The target is a secoisolariciresinol dehydrogenase-like protein from Gossypium.

Target sequence: MCVVGIPGDNEVRVTHAAKDFKRVFDVNVLGGFLGAKYAARVMVLFKKGCILFTASLASKISIGLPHAHKASKHAVAGLTKSLSVELGEHGIRVNCISPNGIVTPTFQKVIGNFDKKKGEEMFAVSAVLKGTVLDPEDFAHAALNLASDEAKFISGVNLPVDGAYSVSNQSWKMGFAALSE

Starting minibinder sequence: MKIDFSKANKETIEDEDFKKLAKQAGKSPEEALKALMFNVTFSPVLDKGTKESLEARKEFFEFFKEKTKEYL

Here is the predicted structure of the unmutated complex.
Amino acid sequence: MCVVGIPGDNEVRVTHAAKDFKRVFDVNVLGGFLGAKYAARVMVLFKKGCILFTASLASKISIGLPHAHKASKHAVAGLTKSLSVELGEHGIRVNCISPNGIVTPTFQKVIGNFDKKKGEEMFAVSAVLKGTVLDPEDFAHAALNLASDEAKFISGVNLPVDGAYSVSNQSWKMGFAALSE
Amino acid sequence: MKIDFSKANKETIEDEDFKKLAKQAGKSPEEALKALMFNVTFSPVLDKGTKESLEARKEFFEFFKEKTKEYL
């Protein structure tokens, strides 16, 4: 929830967050593992297939998200590596995708119902890759590529779909810009 | 031969640990499975070389596009 002082707001502070930590891991990590477990039972019989986890940019860097969410996405990247090694014996590939923020109807509802264009402008200001905005089609293209025969030797990868955001740090640039203000 | 995941889906919703996490989320196991399918997706290898594979690739793409709008 986005209103200060409501239980959701306090759940991002380490001094207050407790209950949601386990629930987030149960959903994101245990849930993902259980899905992979039962799919693997089928894929092993056919000696082919691929598993794709949805991670997050939070699996690579710490951004302004709850601690449990960020930790769970690192665990998803860890599951990707672990399962890729085991299931590779059966010709099964396992990867995850780590997108940056995407302005979707769900995202708009969660953050406060700002219009899509304004949300995209906000992401464009922070972007490393200029001239385009991340959208659902970009995530879908990345997923399709990893599931295709053209990716036959790509396994165990945490693929960022973030226009190089996670390999950058703009704090120096922001610090020097503040001196010029 | 096309891989059929319907049995895997059934086994997932019948798993006792999965039922517990669905209940924690206030969802039926079937509703929780829909949400899970964004977090982890299973696919046959999607070839480019046949008419059937082109249709499967389009379905896969649309699936991810829609789930991104819903869950991301």

All structures and effects described here are predicted by a model, and none has been checked by experiment.

The first design makes the binder substitutions A8G, E11L and F38M. A8 and E11 lie against target Y38, E11 forms a salt bridge with target R41, and binder F38 contacts target T54 and F139. The modelled interaction gets weaker, so the starting design remains the parent sequence. The salt bridge disappears, G8 has no stable contact and M38 only grazes target T54; any of these losses could contribute.

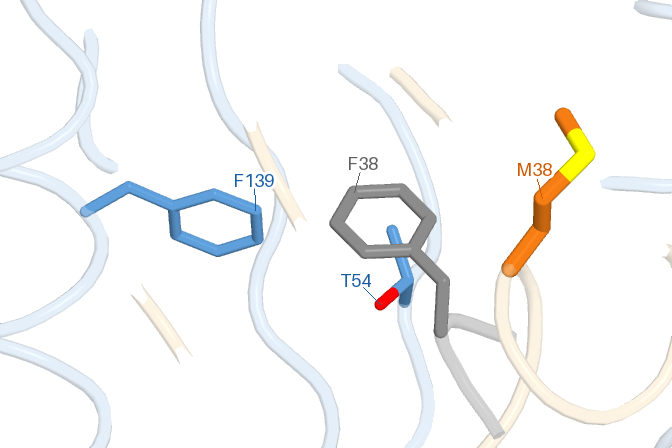
F38M near target T54 and F139, with the old side chain gray, the new one orange and target residues blue. Here and below, any dashes link polar atoms that lie close in one sampled model; the text follows the consensus of the predictions, so the two can differ.

The next design combines E11R, D15G and L72K. E11 pairs with target R41, D15 hydrogen-bonds to target Y38, and the terminal L72 rests on target P99 and I102. The combination is predicted to be very harmful. The binder cannot be placed reliably, so repulsion between R11 and target R41 is only a possible explanation.

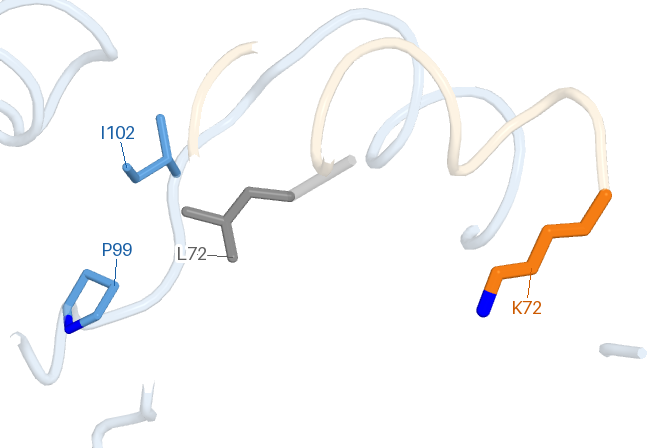
L72K, overlaid on the parent's pose, near target P99 and I102.

A8Q, T41L and L46G follow. A8 touches target Y38, while T41 makes backbone hydrogen bonds with target L52, and L46 with target A147 and D149. The modelled interaction weakens. Q8 reaches target V42, but positions 41 and 46 disengage and the E11 salt bridge is lost. Glycine may leave the loop too flexible to hold its backbone pairing.

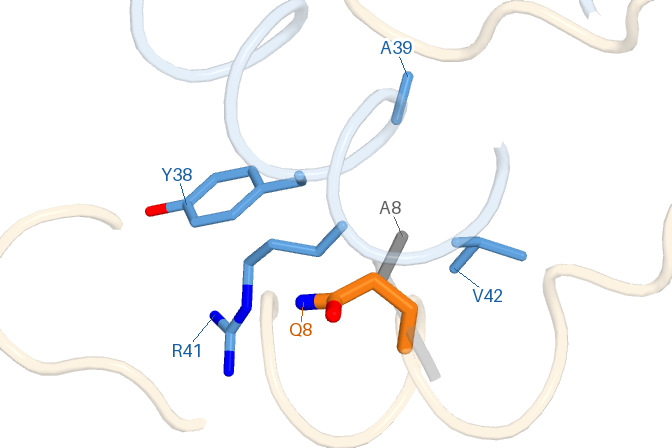
A8Q with target Y38, A39, R41 and V42.

D17A, L36Y and L72N replace an aspartate at the interface's edge, a leucine over target G31 and the leucine on target P99 and I102. The modelled interaction gets much weaker. Y36 gains contacts, including target C2 and V4, while N72 shifts to target P7 and L46 loses its bond to target A147. The added contacts may reflect a displaced binder more than a better fit.

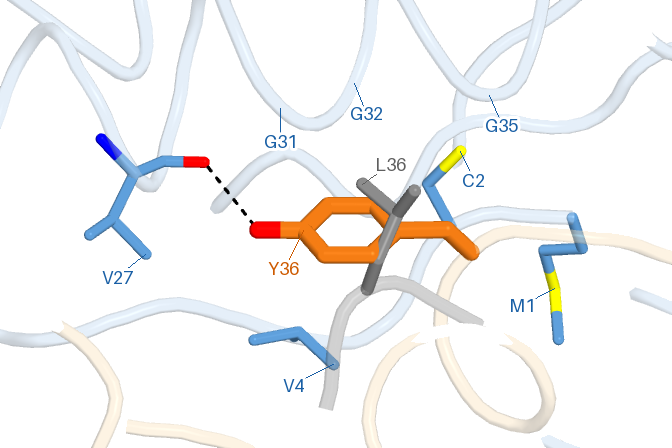
L36Y with target C2, V4, V27, G31 and G32.

K65D changes a lysine in the binder's fourth helix that lies along target P136 and E137. This substitution is predicted to be harmful. D65 only brushes those residues, probably because it is shorter, and it brings a negative charge near the acidic target E137.

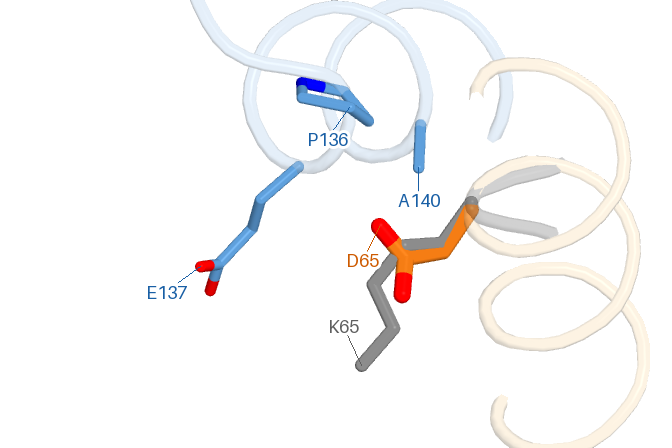
K65D with target P136, E137 and A140.

T12I alters a first-helix threonine in faint contact with target L34, G35 and Y38. The modelled interaction gets stronger, and this design becomes the parent sequence. I12 settles against target G35 and Y38. A larger, nonpolar side chain likely fills the space that glycine leaves beside the aromatic ring.

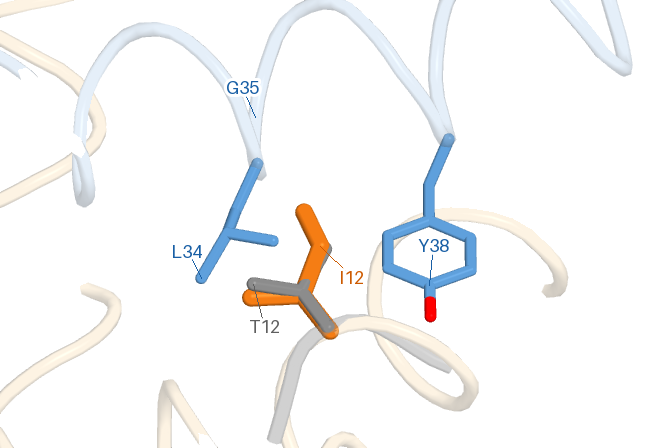
T12I with target L34, G35 and Y38.

One helical turn away, A8L enlarges the alanine facing target Y38. The change is predicted to be very harmful. L8 adds target V42, but binder I3, F5 and E11 lose contact with target K48, M43 and Y38, respectively. The extra bulk seems to push its neighbours off the surface.

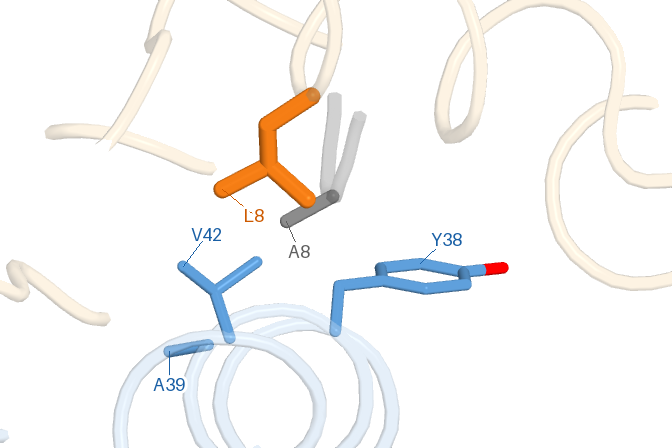
A8L with target Y38, A39 and V42.

Another design carries D4L, F18L, V40T and D47E. V40, in the binder's strand, sits against target G32 and F53; D4, F18 and D47 skim target V42, L34 and D149, respectively. The modelled interaction weakens sharply. T40 hydrogen-bonds to the backbone of target G32, and the binder's N-terminus leaves target F46. A hydroxyl may be costly in this nonpolar site, though V40T is not tested alone.

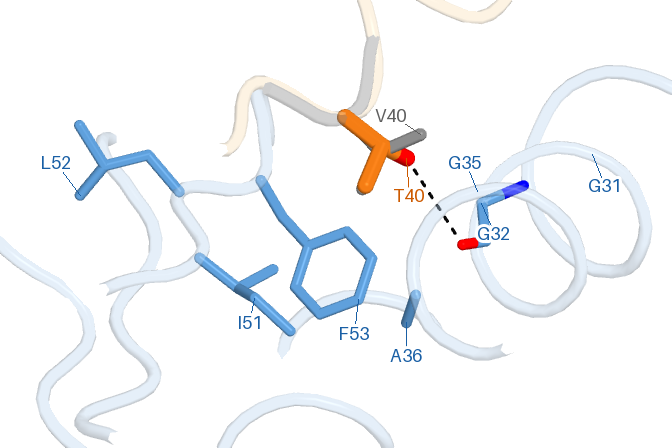
V40T with target G32, G35 and F53.

I3P changes a loop residue that touches target F46 and K48. It is predicted to be harmless but brings no clear gain, and the parent sequence stays. P3 keeps only target F46, suggesting that the contact with target K48 matters little.

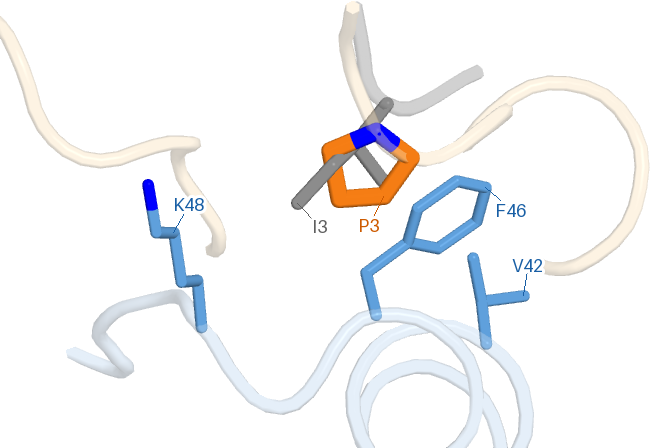
I3P with target V42, F46 and K48.

D17Q, V40A, F61W and L72V come together. D17 is peripheral, V40 meets target G32 and F53, F61 covers target E137, A140 and H141, and L72 now touches target F139. A much weaker modelled interaction results. With no dependable binding arrangement, contacts cannot show why, although A40 could leave a cavity and W61 could crowd the target helix.

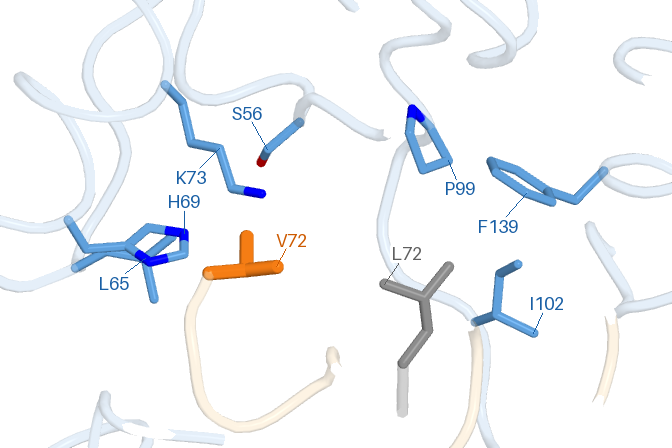
L72V, overlaid on the parent's pose, near target P99, I102 and F139.

Next are A8I, R57Y, F61M and E70P. A8 faces target Y38, R57 leans on target L144, F61 lies over target A140 and its neighbours, and E70 has a backbone hydrogen bond to target T106. The set is predicted to be very harmful, and the binder's placement becomes uncertain. Bulk at position 8 and a proline in the fourth helix are both plausible causes.

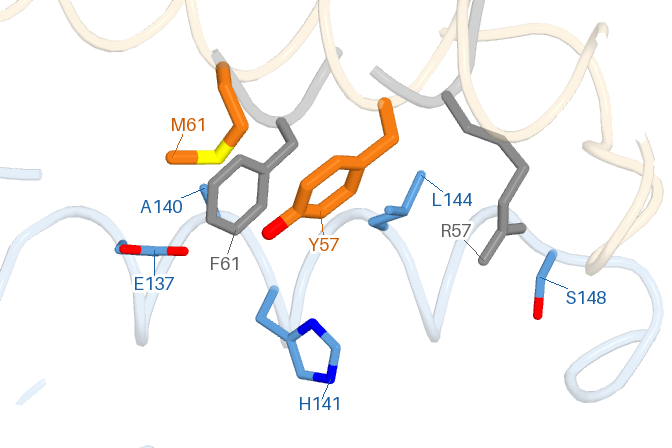
F61M and R57Y with target E137, A140, H141 and L144.

M1E, I3P and S43T alter the N-terminus and strand. M1 and I3 touch target F46, and S43 pairs with the backbone of target C50. Together they are predicted to be helpful, and all enter the parent sequence. The new residues keep those contacts, P3 also reaches target V42 and M43, and A8 gains target V42. The N-terminus may sit more snugly, but since I3P alone was neutral, the gain probably involves one or both of its companions.

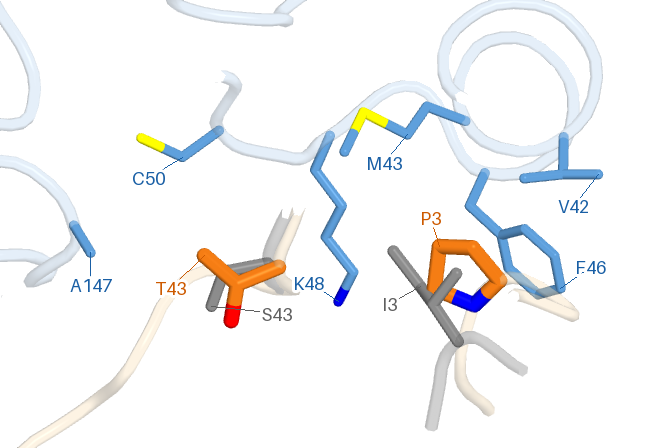
I3P and S43T with target V42, M43, F46 and C50.

L36R replaces the third-helix leucine over target G31. The modelled interaction gets far weaker. R36 finds no lasting partner, and the contacts of P3 with target M43 and A8 with target V42 are lost. The surface around this glycine apparently offers nothing to compensate a charge.

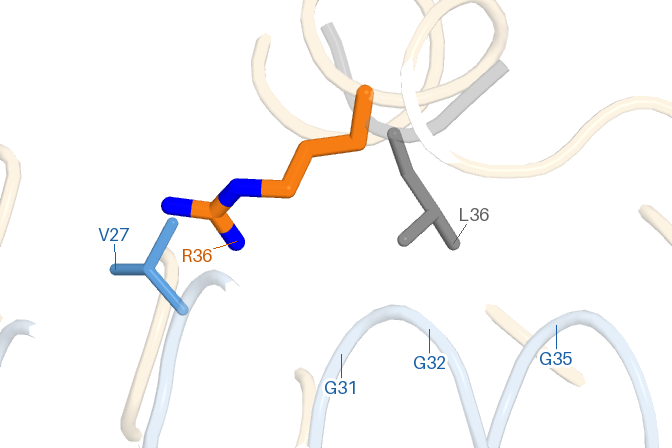
L36R with target V27, G31, G32 and G35.

The following design has D4S, F42Y and R57N. D4 grazes target V42 and F46, F42 lies against target G35 and A39, and R57 touches target L144. The substitutions are predicted to be strongly harmful. N57 retains its contact, while Y42 loses target G35. The added hydroxyl may fit poorly against the target helix, though its effect is not isolated.

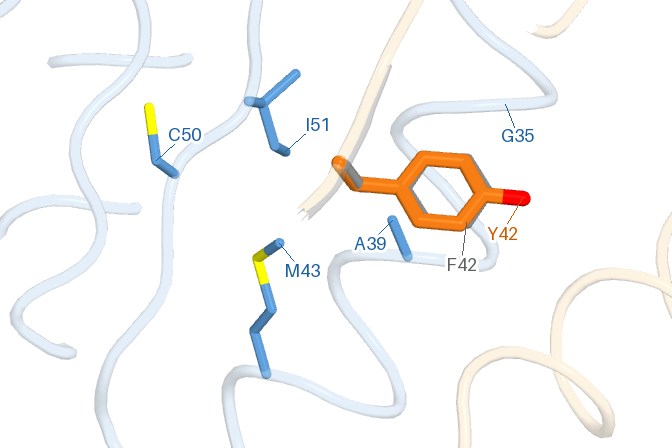
F42Y with target G35, A39 and M43.

S6D, N9K, F64M and T68A span the first and fourth helices. S6 and N9 have no regular target partners, F64 contacts target F139, A140 and A143, and T68 touches target P136. The modelled interaction strengthens, and all four pass into the parent sequence. D6 and K9 stay off the interface, M64 keeps the same partners, and both A68 and L72 gain target F139. Slimmer side chains may let the helix settle better, but the new charges could also contribute.

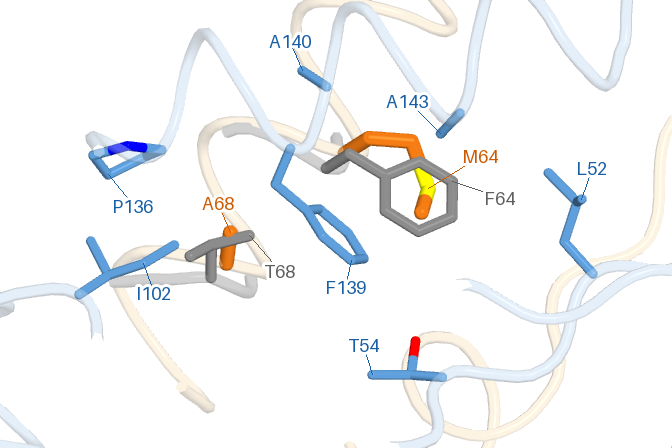
F64M and T68A with target P136, F139, A140 and A143.

P3I restores isoleucine where proline touches target V42, M43 and F46. The modelled interaction is essentially unchanged, so proline stays. I3 keeps these partners and adds target K48, again suggesting that this contact is dispensable.

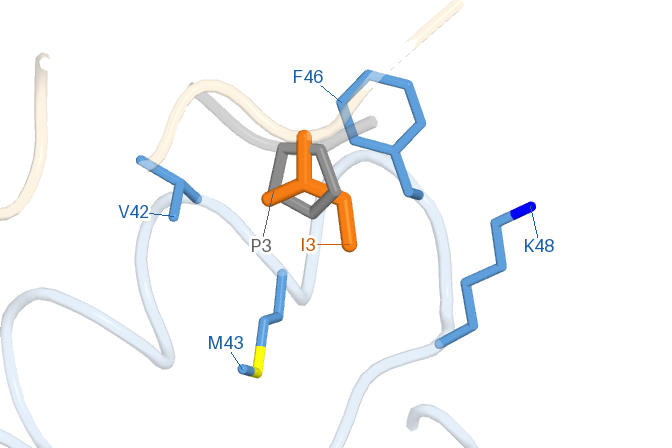
P3I with target V42, M43, F46 and K48.

E1W, N39S, T43S and R57F are made together. E1 brushes target F46, N39 and T43 pair with the backbones of target T54 and C50, and R57 meets target L144. This combination is predicted to be harmful and is not kept. The new residues preserve those contacts, which therefore do not explain the result. Losses elsewhere, including that of I12 with target G35, may reflect a subtle shift.

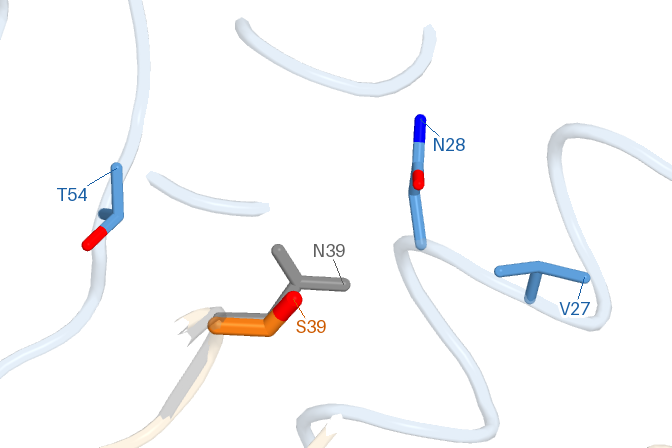
N39S with target V27, N28 and T54.

The best design carries M1E, I3P, S6D, N9K, T12I, S43T, F64M and T68A. Its interface is predicted with confidence, and its modelled interaction is far stronger than the starting design's.

Final sequence: EKPDFDKAKKEIIEDEDFKKLAKQAGKSPEEALKALMFNVTFTPVLDKGTKESLEARKEFFEFMKEKAKEYL

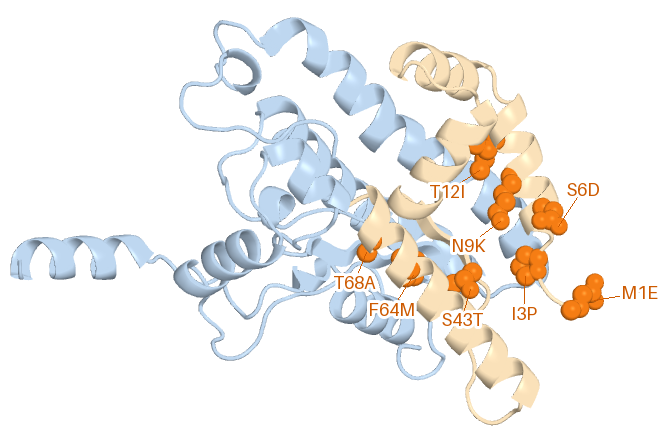
The final complex, with the target pale blue, the binder pale orange and side chains that differ from the start as orange spheres.

The predictions favor a binder whose residues 39, 41 and 43 pair through the backbone with the target strand from C50 to T54, supported by nonpolar contacts on the neighbouring helices. Along target G31 to F46, they favor leucine at binder position 36, isoleucine at 12, a small alanine at 8, and either proline or isoleucine at 3. Binder V40 and F42 add nonpolar contacts, while E11 and D15 supply polar bonds to target R41 and Y38, though these four were changed only in combinations.

Along target P136 to A147, the favored binder presents F60, F61, M64, A68 and L72, with the long, basic K65 beside target E137. The clearest predicted liabilities are a bulky leucine at 8, arginine at 36 and aspartate at 65. Combined substitutions also suggest caution in replacing binder V40, R57 or L72. Above all, the predictions favor side chains that fill the available space without dislodging the rest of the interface.